The target is a DUF3168 domain-containing protein from Psychrobacter, possibly a single domain of it.

Target sequence: MKAGDRLYPLLGPLVDGRIYPMIATESADQTRPYIIWQIISSIPEVTDDGVTGHEWVRVQIDIYHDDYDECTDLAHKVIGSISDNIHPSEYENSQQSYETESKLFRQSLDVEFWQTTPFT

Starting antibody Fv, with each chain numbered sequentially: VH: EVQLQQSGAELVRPGALVKLSCKASGFTVKNHAIHWVKQRPEQGLELIGWIDARRDDTIYDPKFQDKASITADTSSNTAYLQLSSLTSEDTAVYYCARRSIGAFKYWGQGTTLTVSS VL: DIKMTQSPSSMSASLGESVTITCKASRDIFKHLSWYQQKPWKSPKTLIYYADYLADGVPSRFSGSGSGQDYSLTISSLESDDTATYYCLQSVSSPGTFGSGTKLELK

Here is the predicted structure of the unmutated complex.
Amino acid sequence: MKAGDRLYPLLGPLVDGRIYPMIATESADQTRPYIIWQIISSIPEVTDDGVTGHEWVRVQIDIYHDDYDECTDLAHKVIGSISDNIHPSEYENSQQSYETESKLFRQSLDVEFWQTTPFT
Amino acid sequence: EVQLQQSGAELVRPGALVKLSCKASGFTVKNHAIHWVKQRPEQGLELIGWIDARRDDTIYDPKFQDKASITADTSSNTAYLQLSSLTSEDTAVYYCARRSIGAFKYWGQGTTLTVSS
Amino acid sequence: DIKMTQSPSSMSASLGESVTITCKASRDIFKHLSWYQQKPWKSPKTLIYYADYLADGVPSRFSGSGSGQDYSLTISSLESDDTATYYCLQSVSSPGTFGSGTKLELK
Repeated sequence: MKAGDRLYPLLGPLVDGRIYPMIATESADQTRPYIIWQIISSIPEVTDDGVTGHEWVRVQIDIYHDDYDECTDLAHKVIGSISDNIHPSEYENSQQSYETESKLFRQSLDVEFWQTTPFT
Repeated sequence: EVQLQQSGAELVRPGALVKLSCKASGFTVKNHAIHWVKQRPEQGLELIGWIDARRDDTIYDPKFQDKASITADTSSNTAYLQLSSLTSEDTAVYYCARRSIGAFKYWGQGTTLTVSS
Repeated sequence: DIKMTQSPSSMSASLGESVTITCKASRDIFKHLSWYQQKPWKSPKTLIYYADYLADGVPSRFSGSGSGQDYSLTISSLESDDTATYYCLQSVSSPGTFGSGTKLELK
């Protein structure tokens, strides 16, 4: 399964389906809260027969909310949902920032897990 | 349980103004946007727009920008659709709806508006 | 804004047959597509969300598929209760856009 297909069923319920890849951000419904994700690095699995189509991806997950405590609570739910349902997975980092122009709190999470891209 | 209860049928004259209501229960309109949908007789569904009652922000389809005004009253947990300068083109069933996991899972029963000369 | 092209506009089929309804978006909607069933005088009912997830209480003879710009709804083993109009909706952008609808009648 691709990363987005793994994330949507787990995180969608938390944000009424407002979870989008970074490339969709301009088109996205930004009713708060919402989640943006992007793959920031990937390491392909390689065997004697070449690449397998499995990749260990590092995904940045950005949680946007206009309430500080609700943003933090949502971030904990996101981490919990991934760690409980994606095996193996790694939680690497958490950063909080404030987007002054949009007046949004942002919680950025780095997580790692396997994705599988179909072969041609 | 989540429910959306809409106001009753309206019969109005051209040029008039009408205000339709959608009362939410089982959730607060501060936490979920309320959407309005138009369906003319024997025709498809058109999204009018929606309100984010927490921020008092509205989004409209450009087709309805000068026709519709969407508001909410958080104390009564009710959203409203106001339609102005009514014509026969405004004769339709109007639904309110709420999203769940990216789809409109919850719908009001619809309000029939008839604009007759 | 995103245009949704739904086809066919109407169809007739027999009990037990399989039918497919399609929606094409004017740009990638990243699987933010849902399908609705509407019977006369009733509010729409959600069938499918995120292109291929079956909503609670919907029979498994309904299935969705697609990605990018191209999506479909398949109804296998048609039953008399499936007589309805079907709509797709894109929800990647705001406000969302419905397809024009497909009226399904049983012979």

Every structure and binding outcome described here comes from computation, and none from experiment.

Step 1 makes the heavy-chain edit R99->L in CDR-H3, and predicted binding is reduced. In the starting design, this arginine forms a salt bridge with target D29 and a hydrogen bond to the backbone of target D16, both in loops. A leucine side chain can form neither, and the edited Fv cannot be placed on the target with confidence. The inference is that this version of the interface depends on those polar contacts. The starting design remains the template, the best design so far, on which the next edit is made.

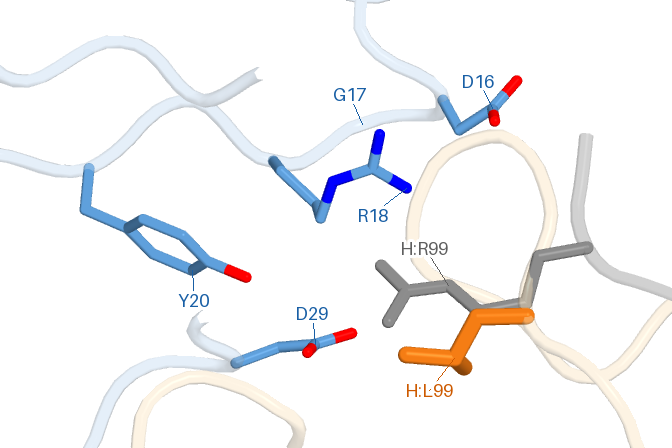
Heavy-chain R99->L beside target D16, G17, R18, Y20 and D29, with the old side chain in gray, the new one in orange and target residues in blue. In every panel, a dashed line is a polar contact in that particular model; some don't hold up in repeat predictions, and the text doesn't count them.

Step 2, heavy-chain G102->A in the same loop, is predicted to bind much worse. The glycine makes a main-chain hydrogen bond with the backbone of target D16, whereas the alanine variant has no reliable modelled complex. Glycine permits close approach and backbone angles that other residues disfavor, so even an added methyl group may crowd the target or distort the loop. Glycine is kept.

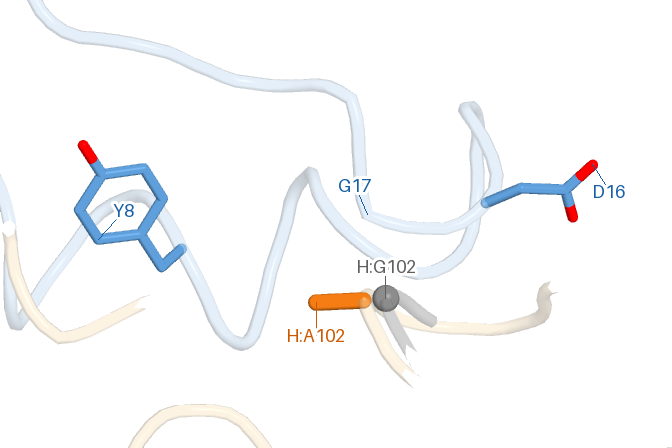
Heavy-chain G102->A with target Y8, D16 and G17.

With heavy-chain I101->T in step 3, also in CDR-H3, predicted binding is improved. Both residues hydrogen-bond through their backbone to target Y8 and rest against target P13, in a helical part of the site. The contacts are the same and do not explain the gain, although a smaller, more polar side chain that keeps the beta branch may suit a partly exposed position. This design becomes the template.

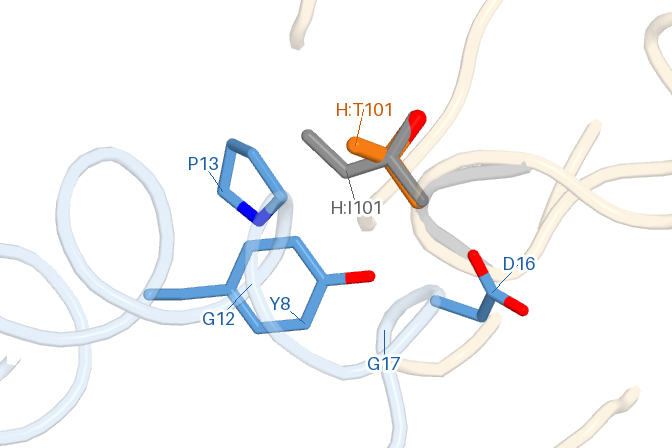
Heavy-chain I101->T with target Y8, G12, P13, D16 and G17.

Step 4 introduces heavy-chain R55->E in CDR-H2 and reduces predicted binding. In the template, the arginine pairs with the carboxylate of target D66, lies against target R32 and hydrogen-bonds to that residue's backbone. Glutamate loses these contacts and brings a negative charge close to target D66, and the Fv shifts on the target. Replacing attraction with repulsion is the likely cause, and the nearby target arginine does not appear to compensate. The edit is discarded.

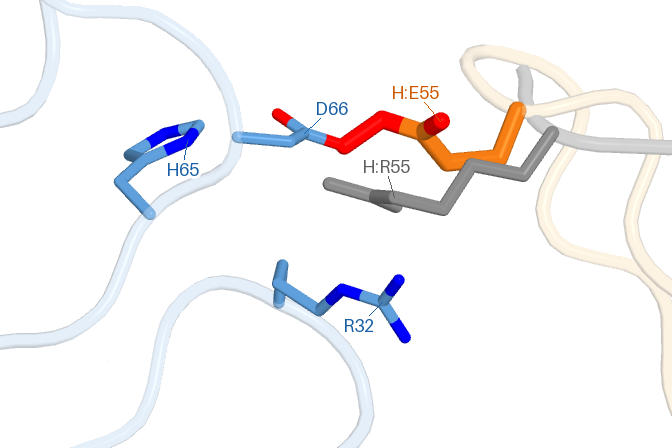
Heavy-chain R55->E with target R32, H65 and D66.

In step 5, light-chain V92->F in CDR-L3 is predicted to bind better. Valine packs only against target Y20. Phenylalanine keeps that contact and the main-chain hydrogen bond with target D29, and extends to target A24, S27 and A28, where a helix runs into a loop. The ring probably covers a surface, lined by small side chains, that valine is too short to reach. Elsewhere, light-chain H32 gains a hydrogen bond to the backbone of target G17, while heavy-chain R55 comes near the like charge of target R32. The edit joins heavy-chain T101 in the template.

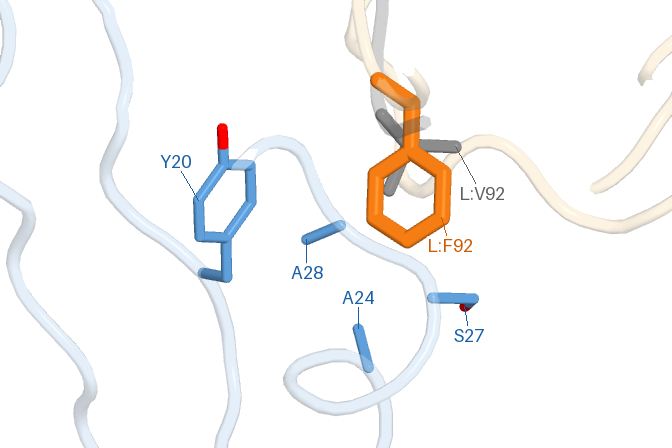
Light-chain V92->F with target Y20, A24, S27 and A28.

Step 6 places F30->W in light-chain CDR-L1, and the variant is predicted to bind worse. Phenylalanine sits on a hydrophobic patch formed by target P21, I23 and A24, and tryptophan touches target P21 and I23 but not A24. Contacts also rearrange elsewhere. Heavy-chain W50 meets target D29, light-chain F92 meets target P21, and light-chain S94 gains a main-chain hydrogen bond with target S27. Against this, heavy-chain R55, heavy-chain R99 and light-chain H32 lose their hydrogen bonds to the backbone of target R32, D16 and G17, respectively. The larger ring seems to fit the patch less well and to unsettle the surrounding interface. The template stays as it is.

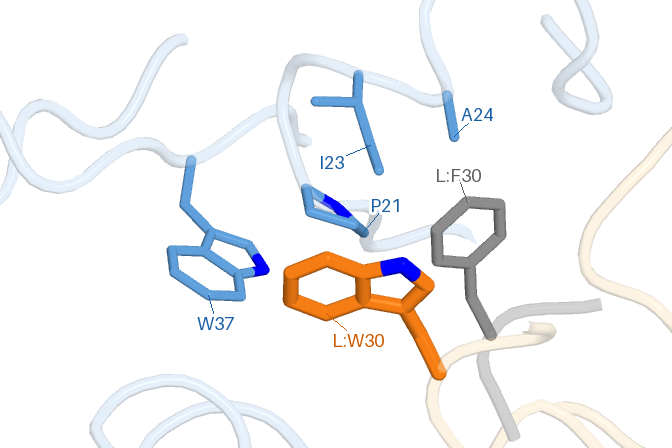
Light-chain F30->W with target P21, I23, A24 and W37.

Light-chain F30->L, in step 7, greatly reduces predicted binding. Leucine retains the contact with target P21 but reaches neither I23 nor A24 on the target. Taken with the tryptophan result, this suggests that hydrophobicity alone is insufficient, and that the size and flat shape of a phenyl ring are what allow it to span the patch. Phenylalanine is retained.

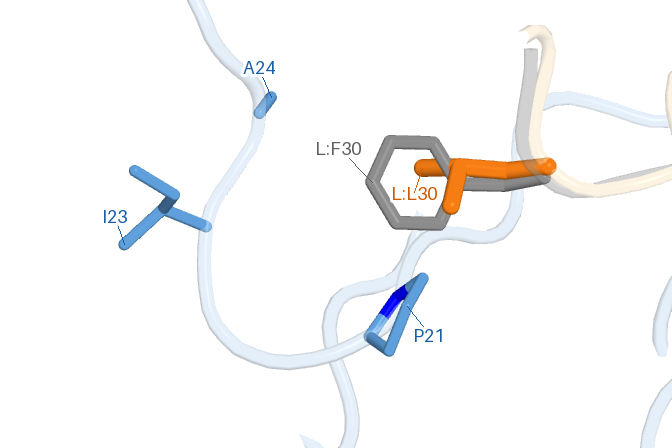
Light-chain F30->L with target P21, I23 and A24.

Step 8 combines light-chain Y49->F/S93->W, and the pair is predicted to bind much worse. In the template, the framework tyrosine lies against target Y8, and the CDR-L3 serine only grazes target S27 and D29. The variant yields no dependable pose, so its contacts cannot be read. Tryptophan may be too bulky beside those target residues, or the tyrosine hydroxyl may matter, but the effects cannot be separated. Neither edit is carried forward.

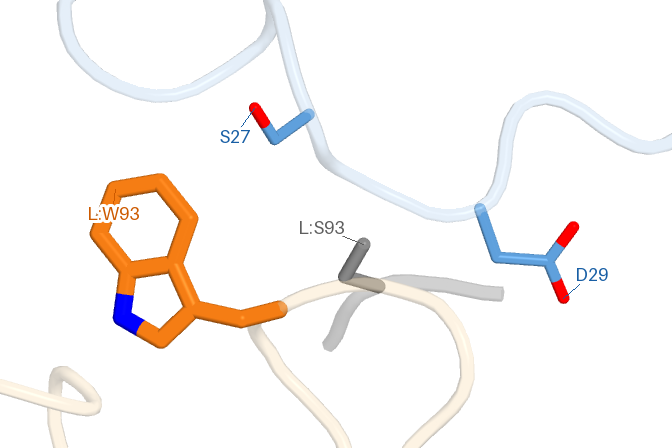
Light-chain S93->W with target S27 and D29.

Step 9 repeats heavy-chain R99->L on the current template, and predicted binding is essentially unchanged. The salt bridge with target D29 and the hydrogen bond to the backbone of target D16 are lost, leaving leucine in faint contact with the latter residue. Heavy-chain T101 gains packing against target Y8 and G12, while light-chain H32 loses its hydrogen bond to target G17. The contrast with step 1 suggests that, with heavy-chain T101 and light-chain F92 present, the interface no longer depends on the arginine. The edit brings no clear gain and is not adopted.

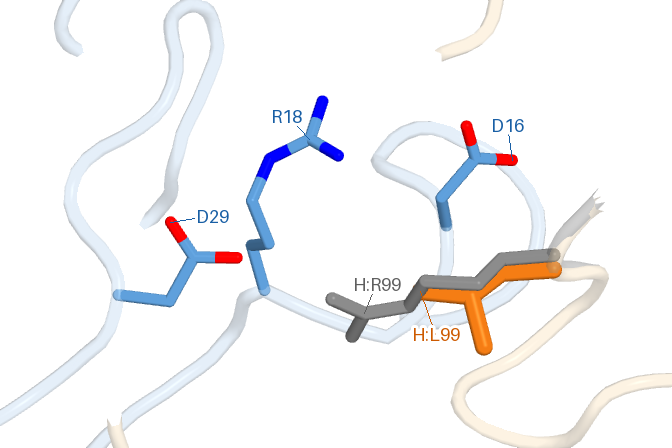
Heavy-chain R99->L with target D16, R18 and D29.

After light-chain F92->S in step 10, predicted binding is sharply reduced. Serine is too small to replace the ring's packing against target Y20, A24, S27 and A28, and no trustworthy complex is obtained. Although serine could in principle keep the main-chain hydrogen bond with target D29, the results at this position point to nonpolar bulk as the important property. The template keeps phenylalanine.

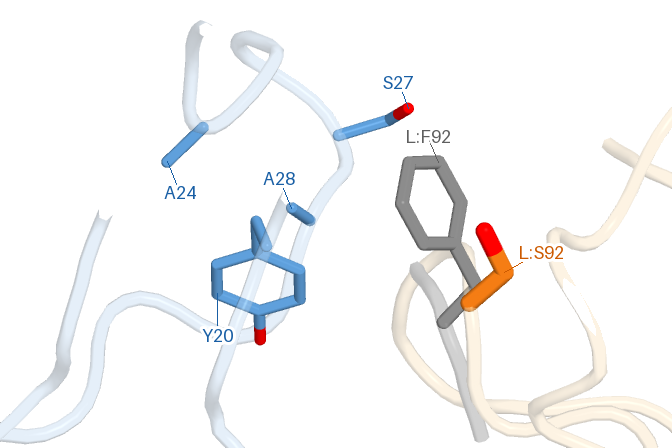
Light-chain F92->S with target Y20, A24, S27 and A28.

Step 11, light-chain Y50->L in CDR-L2, is predicted to bind far worse. The tyrosine packs against target Y8, which leucine only brushes. Other contacts with that target residue also disappear, namely the backbone hydrogen bond from heavy-chain T101 and the packing of light-chain H32. The aromatic ring therefore seems to help organize residues from both chains around target Y8. The edit is dropped.

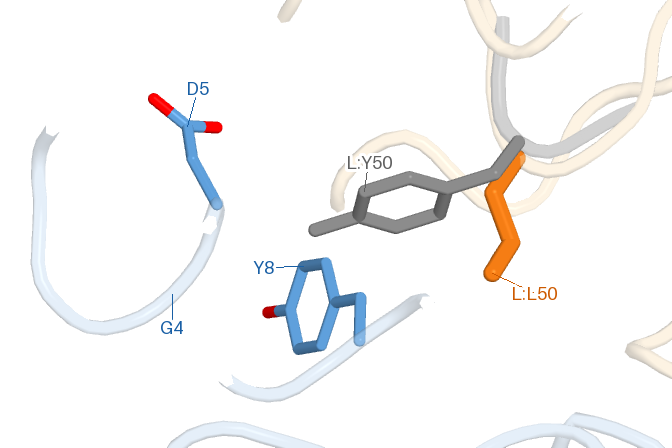
Light-chain Y50->L with target G4, D5 and Y8.

Step 12 makes the edits heavy-chain T101->W/light-chain S93->G, and predicted binding is greatly reduced. Tryptophan keeps the backbone hydrogen bond to target Y8 and the contact with target P13, and adds packing against target Y8 and P9. Glycine, like serine, makes only marginal contact with target S27 and D29. The contacts do not account for the loss. Strain from the large ring and extra flexibility in CDR-L3 are both possible, and neither edit is tested alone. The template is unaltered.

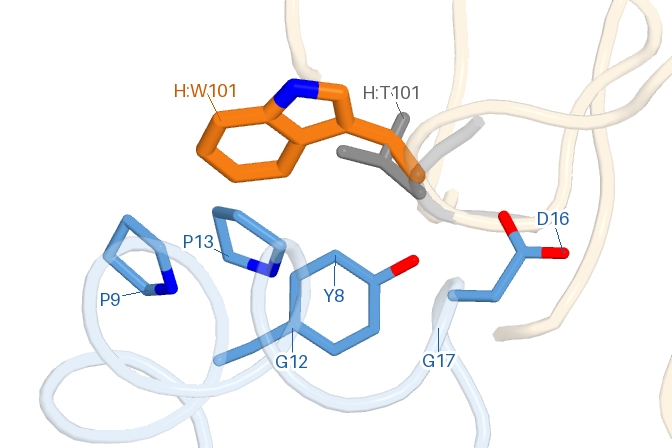
Heavy-chain T101->W with target Y8, P9, G12, P13, D16 and G17.

In step 13, heavy-chain R99->S/light-chain Y53->L improves predicted binding. Serine gives up the salt bridge with target D29 and the bond to the backbone of target D16, and instead hydrogen-bonds to that residue's side chain. Heavy-chain T101 and G102 gain backbone hydrogen bonds to target D16 as well, while heavy-chain H32 loses its own, and heavy-chain R55 is no longer close to the charge of target R32. In CDR-L2, tyrosine hydrogen-bonds to the backbone of target D5 and packs on target P9, whereas leucine only skims target Y8 and P9. A small polar residue may let CDR-H3 close around the aspartate, but the gain cannot be assigned to either edit alone. Both enter the template.

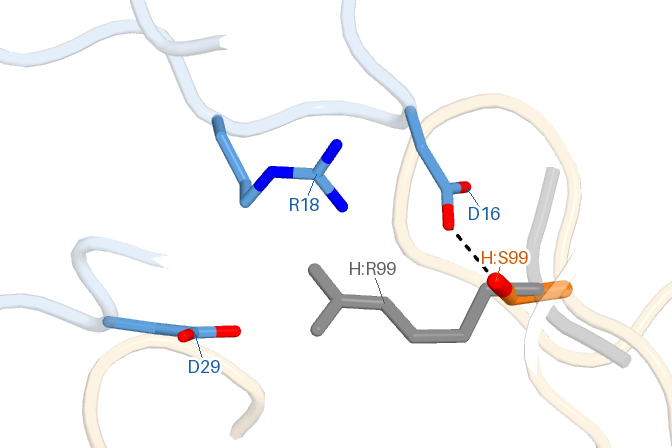
Heavy-chain R99->S with target D16, R18 and D29.

Step 14 applies light-chain L53->M/F92->V, and the result is predicted to bind worse. Methionine packs against target P9, which leucine scarcely touches. Valine keeps the contact with target Y20 and the main-chain hydrogen bond with target D29, but loses target A24, S27 and A28. Because step 5 isolates the opposite exchange, the loss of the ring is the likelier cause, and the effect of methionine remains unknown. Neither edit is kept.

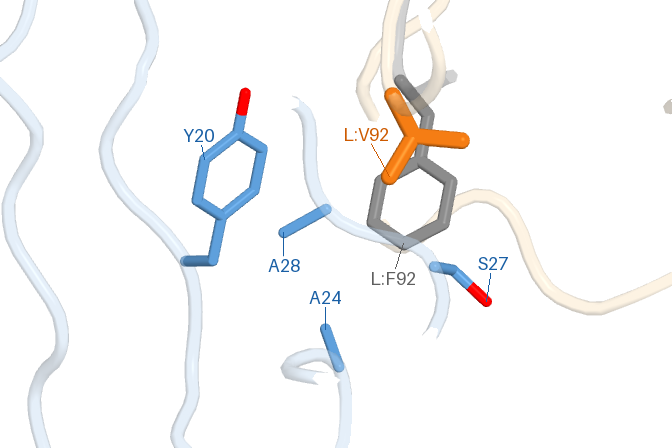
Light-chain F92->V with target Y20, A24, S27 and A28.

The best design overall is that of step 13, carrying heavy-chain R99->S/I101->T and light-chain Y53->L/V92->F. It is predicted to bind much better than the starting Fv, and its interface is modelled with confidence.

Final sequence: VH: EVQLQQSGAELVRPGALVKLSCKASGFTVKNHAIHWVKQRPEQGLELIGWIDARRDDTIYDPKFQDKASITADTSSNTAYLQLSSLTSEDTAVYYCARSSTGAFKYWGQGTTLTVSS VL: DIKMTQSPSSMSASLGESVTITCKASRDIFKHLSWYQQKPWKSPKTLIYYADLLADGVPSRFSGSGSGQDYSLTISSLESDDTATYYCLQSFSSPGTFGSGTKLELK

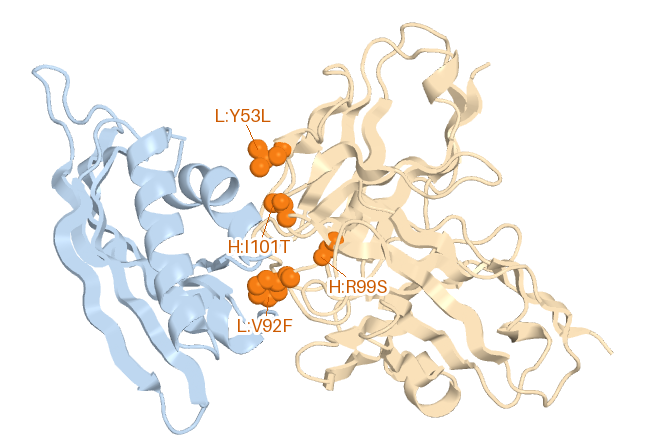
The whole final complex, with the target in pale blue, the binder in pale orange and the side chains that differ from the start as orange spheres.

For this target, the predictions favor well-fitted aromatic residues on the light chain. These are F92 over target Y20, A24, S27 and A28, F30 over target P21, I23 and A24, and Y50 against target Y8. On the heavy chain they favor a compact CDR-H3, with S99, T101 and G102 offering side-chain or backbone hydrogen bonds to target D16, and a positive residue at position 55 facing target D66. The final model also holds salt bridges from heavy-chain R54 to target E70 and from light-chain K31 to target D5, whose contributions are untested.

The predictions disfavor smaller, nonaromatic residues at light-chain positions 30, 50 and 92, tryptophan at light-chain 30, even a methyl side chain at heavy-chain 102, and a negative charge at heavy-chain 55. Tryptophan at heavy-chain 101 and tryptophan or glycine at light-chain 93 also warrant caution, although each is seen only alongside another edit.